Q: A tryptophan sits among tyrosines and phenylalanines at this site on a bacterial peptidyl-prolyl cis-trans isomerase. What does a nanobody need to fit there?

The target is MSDVKLDTVETKASYGIGLQMGQQLAQSGLEGLNVAAIAKGIATSLTGDMPEIPVDDINNALRDLHTRAEEARQEQAKAAAAEGEAFLKDNALRPEVTVTESGLQYEVLVEGNGEIPTSDKQVRVHYHGQLTDGTVFDSSVTRGQPAEFPVTGVIAGWVEALQMMPVGSKWKLYIPQNLAYGERGAGAAIPPFAALVFEVELLDIL

The starting nanobody is QVQLVESGGGLVQAEGSLRLSCLVSGDFNENAAMGWYRQAPGKQREFVARIGIMGAKDYADSVRGRFTISKDNSKKTLYLQMGSLQPEDTAVYYCRLLDYYDYWGQGTQVTVSS

Here is the predicted structure of the unmutated complex.
Amino acid sequence: MSDVKLDTVETKASYGIGLQMGQQLAQSGLEGLNVAAIAKGIATSLTGDMPEIPVDDINNALRDLHTRAEEARQEQAKAAAAEGEAFLKDNALRPEVTVTESGLQYEVLVEGNGEIPTSDKQVRVHYHGQLTDGTVFDSSVTRGQPAEFPVTGVIAGWVEALQMMPVGSKWKLYIPQNLAYGERGAGAAIPPFAALVFEVELLDIL
Amino acid sequence: QVQLVESGGGLVQAEGSLRLSCLVSGDFNENAAMGWYRQAPGKQREFVARIGIMGAKDYADSVRGRFTISKDNSKKTLYLQMGSLQPEDTAVYYCRLLDYYDYWGQGTQVTVSS
Repeated sequence: MSDVKLDTVETKASYGIGLQMGQQLAQSGLEGLNVAAIAKGIATSLTGDMPEIPVDDINNALRDLHTRAEEARQEQAKAAAAEGEAFLKDNALRPEVTVTESGLQYEVLVEGNGEIPTSDKQVRVHYHGQLTDGTVFDSSVTRGQPAEFPVTGVIAGWVEALQMMPVGSKWKLYIPQNLAYGERGAGAAIPPFAALVFEVELLDIL
Repeated sequence: QVQLVESGGGLVQAEGSLRLSCLVSGDFNENAAMGWYRQAPGKQREFVARIGIMGAKDYADSVRGRFTISKDNSKKTLYLQMGSLQPEDTAVYYCRLLDYYDYWGQGTQVTVSS
């Protein structure tokens, strides 16, 4: 990656192409990519030259990197699942925690005296969501704005909890992965098999 | 591979409306957060609107009440309905998908004339 001035149509366009390629490579999940080697392959292809190494070696290397990426993802998923199960097992020992038949765990922080939502309603809540290690992944509280949801348009643990919460209640929810995002997770924010912790304050039924 | 393609930009008069679309192709997590960002000439890219992983919608103060974000998972499309447009809304608008990786579209130009 030499000291190229980006001051012509051609150099600016080439840099833009490079940015697009970089985004695609970042999306591949492959680790240890060498930018200089990639540039060499680009140059070889653009000039129509023969590859410097056998195609079978290239294909085997690519296969190996893809396999390593998949194995790393699976190992992280196993660790997250075990961590979540251990957290919930320990949390269930606390006397203030109620465990429902589904495995949802909750703790009442503030008792409300209003109506309890039915499945056909929307609700207005404040919520603060964390992974079991305390990492905040989403929070209406930090945004300073309540959020509104259909009761049935949220994760299963919330669907169950909201239909037990009187308006005015604030509960802490401890949600096993199968009542949350499960194997899929939710992008970078929620890894696969993650158990979730929420504080949910039910402000209103709409 | 995941790709994001914005459309719907163009030239519009002040107080006008536009609807931006962002088509997502490839295998992606439909629960992942998605949003819109914009970059005006000579300025840093700034947040416009987001749908979080819980489905909560969030807006920059400068667009709240005027812009509406939505998505249609069956069409794999994120939308930004922009109303009451003003010259200061002129920018390149970028779609973002924060799945396993951070994906960005190439942008669509919105120009609001006074």

A: The structures and outcomes here all come from comparing a model's predictions, with nothing measured. Initially, the binder's CDR2 loop reaches the aromatic residues around target Trp158, while CDR1 and CDR3 meet the target loop spanning Tyr181 to Ile190. Numbering is sequential along each chain, with no antibody scheme. Each round changes the parent, the best binder so far.

Q: What comes of asparagine 31 to aspartate with leucine 98 to glutamate?

A: The pair is predicted to improve binding and is kept. In CDR1, residue 31 stays against target Tyr181 but leaves Ala186, while CDR3's residue 98 remains peripheral. Binder Arg50 no longer sits near target Arg143, so reduced repulsion may contribute.

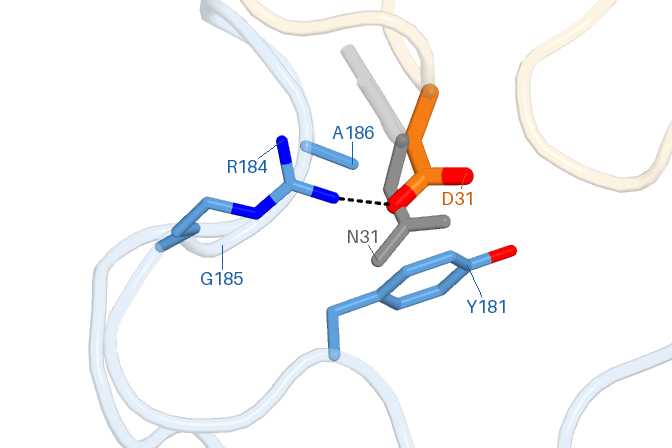
Asparagine 31 to aspartate, with the old side chain gray, the new one orange, and target residues including Tyr181 and Ala186 blue. These views use one predicted model apiece and draw its polar contacts as dashes; some don't hold up in repeat predictions, and the text doesn't count them.

Q: And glycine 52 to threonine with glutamate 98 to tyrosine?

A: This design is more likely to bind, by the model, and becomes the parent. Glycine has no steady contact, whereas Thr52 in CDR2 rests against target Asp138 and hydrogen-bonds to it, as suits a hydroxyl beside a carboxylate. Binder Met54 gains contact with target Tyr127 and a backbone hydrogen bond to Asp138. Tyr98 only grazes the target, though its contribution cannot be separated.

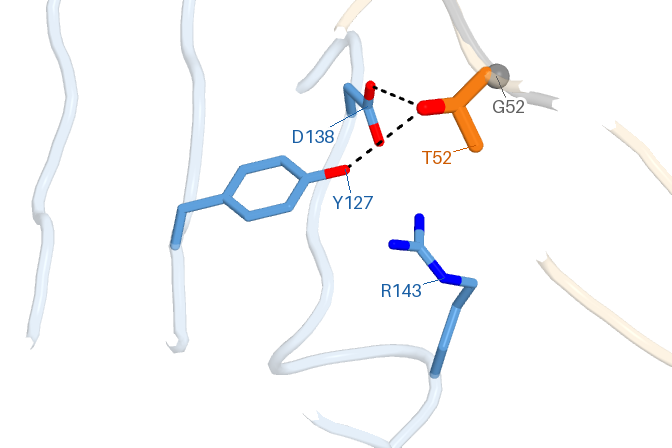
Glycine 52 to threonine, with target Tyr127, Asp138 and Arg143.

Q: What about asparagine 29 to lysine and aspartate 99 to glutamine?

A: They are predicted to impair binding severely. Binder Lys29 trades a hydrogen bond to target Gly185 for one to Gly187, and Gln99 loses the backbone pairing with target Ala188. The longer side chains may fit this loop poorly.

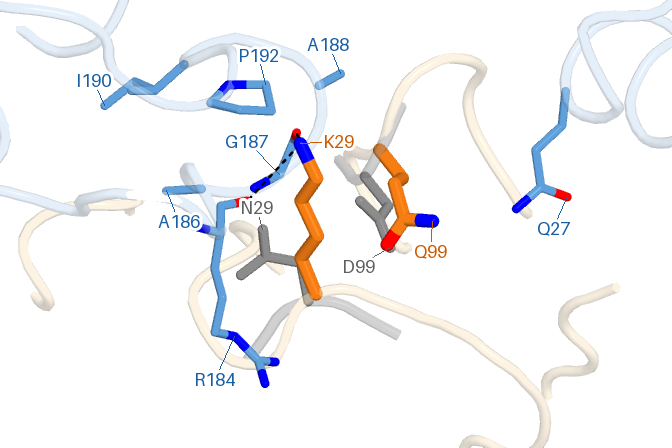
Asparagine 29 to lysine and aspartate 99 to glutamine, with target Arg184, Gly187 and Ala188.

Q: How does threonine 52 to glutamate fare with methionine 54 to tyrosine?

A: By the model, binding is far less likely. No reliable arrangement of the complex emerges. The parent's Met54 nestles among target Tyr127, Phe149, Val154, Trp158 and Phe198, where a rigid ring may not fit, and glutamate could repel target Asp138.

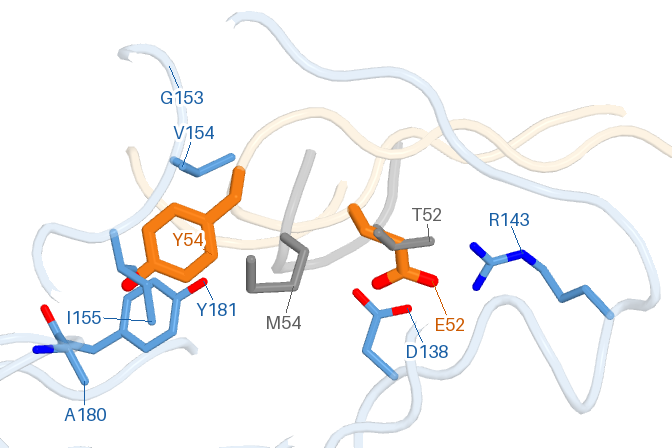
Threonine 52 to glutamate and methionine 54 to tyrosine, laid onto the parent's pose, with target Asp138, Val154 and Tyr181.

Q: And alanine 33 to aspartate with methionine 54 to isoleucine?

A: These are predicted to impair binding greatly, and the binder's placement is uncertain. Isoleucine is hydrophobic but branches near the backbone, so it may not follow flexible methionine into the pocket. A new charge at binder position 33, previously without steady contact, could also be responsible.

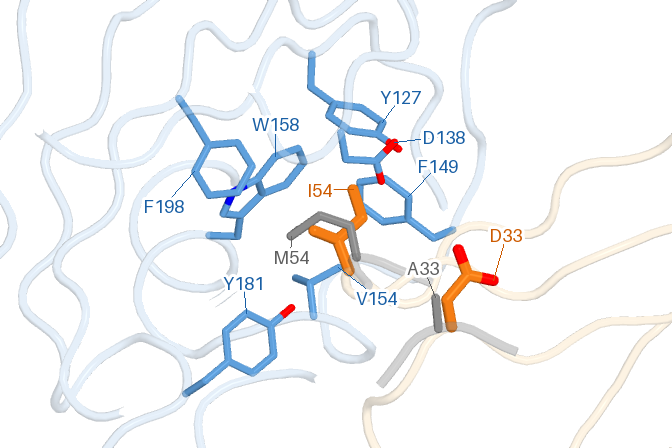
Alanine 33 to aspartate and methionine 54 to isoleucine, with target Phe149, Trp158 and Phe198.

Q: What follows from threonine 52 to asparagine and tyrosine 103 to histidine?

A: The model rates this variant much less likely to bind. Asn52 hydrogen-bonds to target Tyr127 and Asp138, but binder Met54 loses its backbone bond to Asp138 and its contact with Val154. In CDR3, His103 gives up tyrosine's hold on target Gln27. An added hydrogen bond may not make up for disturbed neighbours.

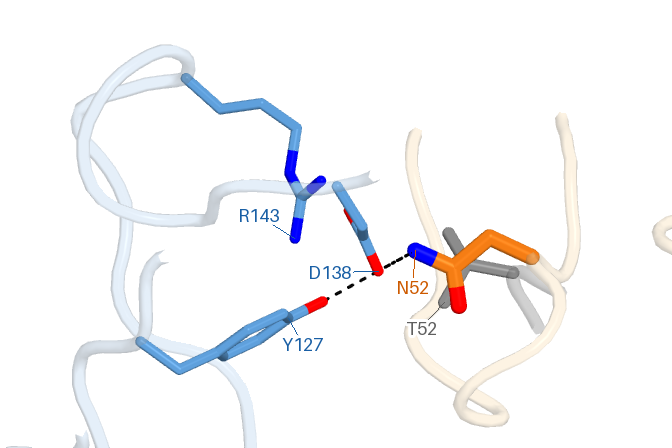
Threonine 52 to asparagine, with target Tyr127, Asp138 and Arg143.

Q: What about aspartate 31 to asparagine with tyrosine 103 to proline?

A: This round is predicted to improve binding, and both changes carry forward. Asn31 regains target Ala186 and hydrogen-bonds to the backbone of Gly185, plausibly because an amide can donate a hydrogen bond where a carboxylate cannot. Pro103 loses target Gln27, so that contact appears dispensable. Nearby, binder Asp99 meets target Gly187 and hydrogen-bonds to Ala188, though no longer backbone to backbone, and binder Tyr100 settles against Ala188.

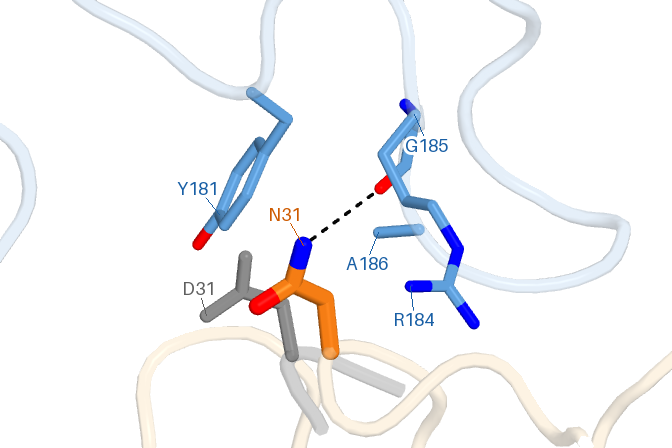
Aspartate 31 to asparagine, with target Tyr181, Gly185 and Ala186.

Q: And threonine 52 to proline with methionine 54 to isoleucine?

A: Binding becomes far less likely by the model, which cannot place the binder with confidence. Proline removes the hydroxyl facing target Asp138 and constrains the backbone, while isoleucine may again be a poor shape for the pocket.

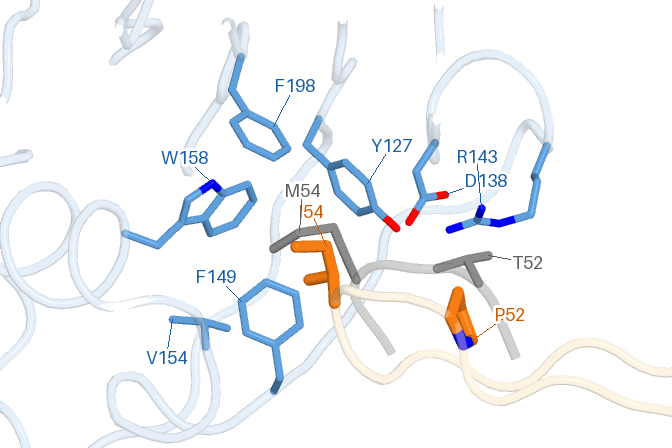
Threonine 52 to proline and methionine 54 to isoleucine, with target Asp138, Phe149 and Trp158.

Q: How do phenylalanine 28 to glutamine and asparagine 31 to tyrosine do?

A: Together they are predicted to impair binding. Binder residue 28 loses its backbone hydrogen bond to target Arg184. Tyr31 still lies against target Tyr181 and Ala186 but lacks the bond to Gly185, suggesting that bulk does not replace CDR1's polar contacts.

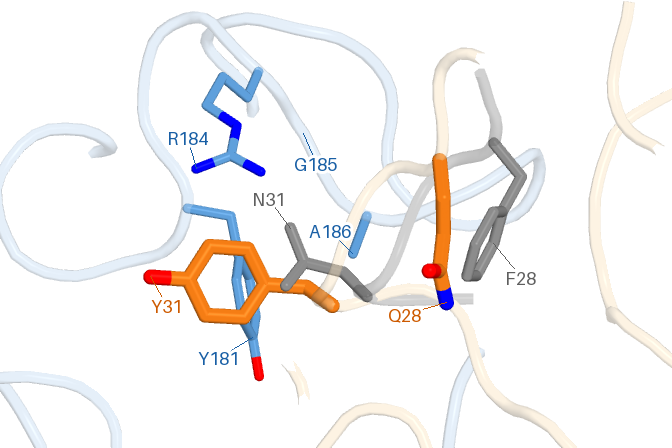
Phenylalanine 28 to glutamine and asparagine 31 to tyrosine, with target Tyr181, Arg184 and Gly185.

Q: What of isoleucine 53 to leucine with tyrosine 100 to aspartate?

A: The result is less likely to bind, by the model. Leu53 in CDR2 adds contact with target Phe137 but loses a backbone hydrogen bond to Asp138. Asp100 only brushes target Ala188, where tyrosine rests in the parent. Either loss could matter.

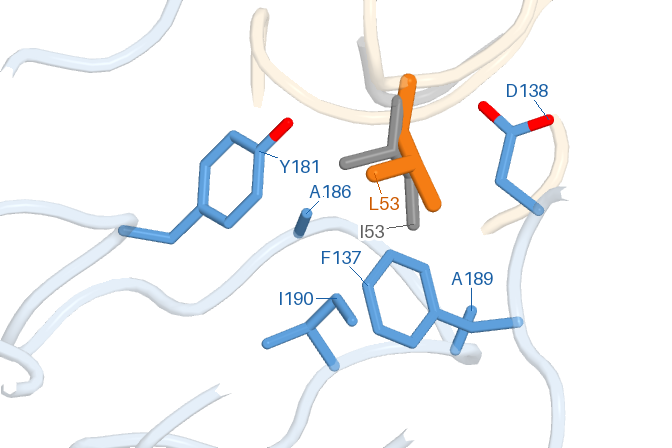
Isoleucine 53 to leucine, with target Phe137, Asp138 and Tyr181.

Q: What happens with aspartate 99 to histidine and aspartate 102 to serine?

A: By the model, this variant is less likely to bind. His99 gives up aspartate's contact with target Gly187 and its hydrogen bond to the backbone of Ala188. Binder residue 102 only skims target Gln23 either way, so position 99 seems the likelier cause.

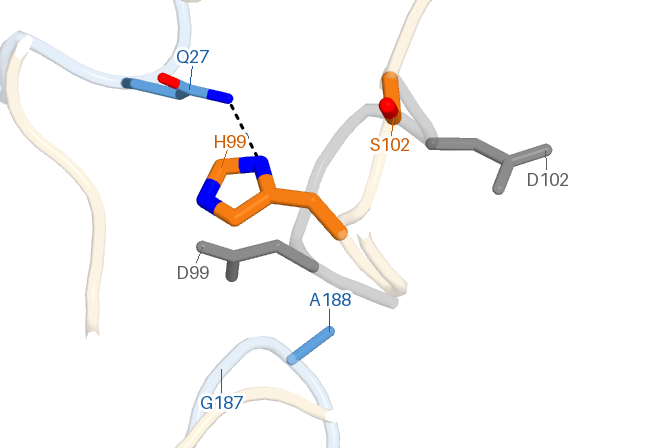
Aspartate 99 to histidine and aspartate 102 to serine, with target Gln27, Gly187 and Ala188.

Q: And isoleucine 53 to leucine with aspartate 99 to glutamate?

A: This too is predicted to impair binding. Leu53 again trades its backbone bond to target Asp138 for contact with Phe137, and Glu99 loses the hydrogen bond to target Ala188's backbone. The charge is unchanged, so side-chain length may matter there.

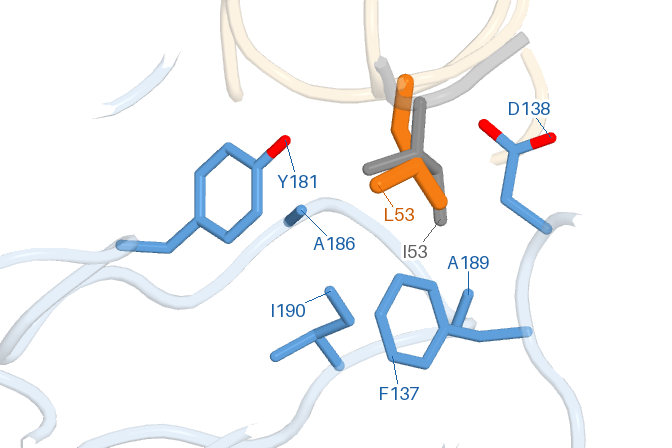
Isoleucine 53 to leucine, with target Phe137, Asp138 and Ile190.

Q: How about glutamate 30 to serine with isoleucine 53 to alanine?

A: Binding is less likely, according to the model. Binder residue 30 stays at the fringe, near target Arg184. Ala53 keeps a backbone bond to target Tyr181 but no longer fills the space against Tyr181, Ala186 and Ile190. Both it and binder Met54 lose their backbone bonds to target Asp138, so isoleucine's bulk may help seat the loop.

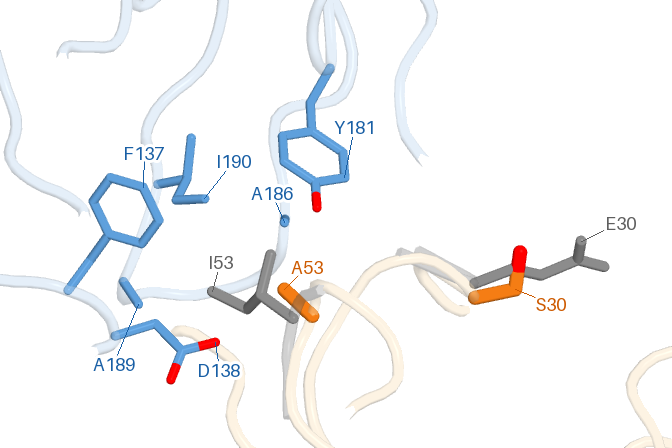
Isoleucine 53 to alanine and glutamate 30 to serine, with target Tyr181, Ala186 and Ile190.

Q: What comes of asparagine 31 to aspartate with aspartate 58 to glutamate?

A: The pair is predicted to impair binding. Asp31 loses the hydrogen bond to target Gly185, while Glu58 still lies against target Arg143. Aspartate 31 belongs to a favorable pair in the first round, so its effect may depend on context, or the partner changes may decide both outcomes.

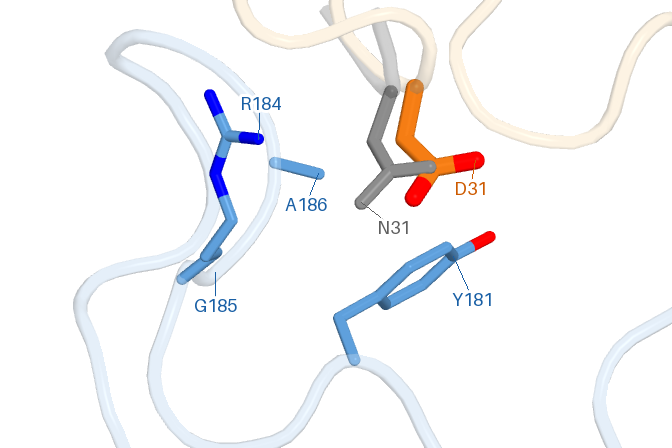
Asparagine 31 to aspartate, with target Tyr181, Gly185 and Ala186.

Q: And isoleucine 53 to alanine with tyrosine 98 to aspartate?

A: This design is far less likely to bind, by the model. Ala53 again sheds its hydrophobic contacts, and binder Met54 lets go of target Asp138. Binder Asn29 also leaves target Ala186. Asp98 is as peripheral as tyrosine, so its own contacts do not explain the steeper decline.

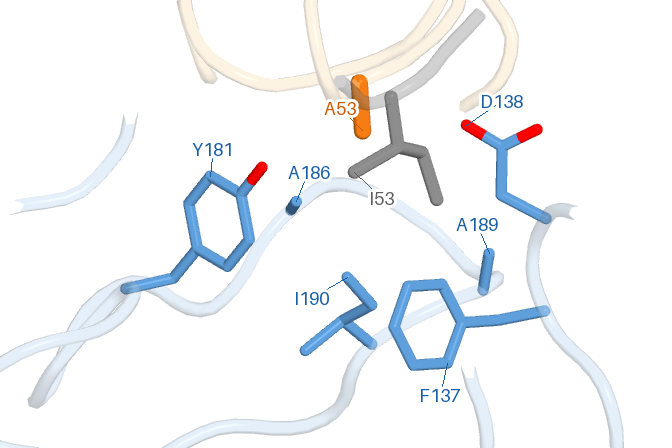
Isoleucine 53 to alanine, with target Asp138, Tyr181 and Ile190.

Q: Which design comes out best overall?

A: The parent from the seventh round, predicted to bind far better than the start. Its net changes are glycine 52 to threonine, leucine 98 to tyrosine and tyrosine 103 to proline, and the model is confident of its interface.

Its sequence is QVQLVESGGGLVQAEGSLRLSCLVSGDFNENAAMGWYRQAPGKQREFVARITIMGAKDYADSVRGRFTISKDNSKKTLYLQMGSLQPEDTAVYYCRLYDYYDPWGQGTQVTVSS

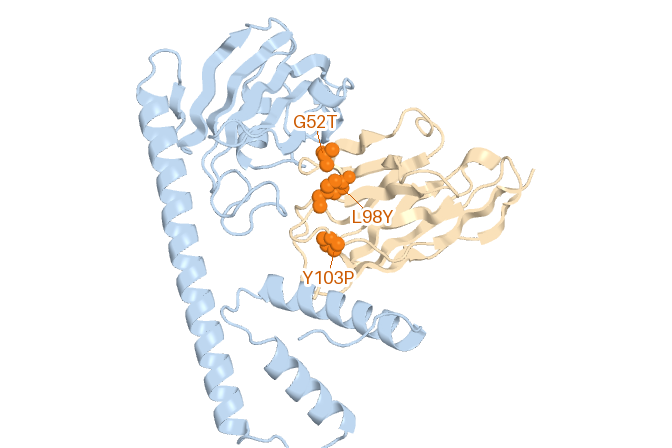
The whole final complex, with the target pale blue, the binder pale orange, and side chains that differ from the start as orange spheres.

Q: So what does this target want from a binder?

A: The predictions favor a CDR2 with a small hydroxyl at 52 facing target Asp138, isoleucine at 53 against target Tyr181 and Ile190, and flexible methionine at 54 in the aromatic pocket. Short polar side chains, binder Asn29, Asn31 and Asp99, suit the backbone of the target loop from Arg184 to Ala188, with binder Tyr100 lying alongside. The predictions argue against a ring or branching at 54, shrinking 53, glutamate, asparagine or proline at 52, and larger residues at 99. Since the changes all come in pairs, each preference remains an inference.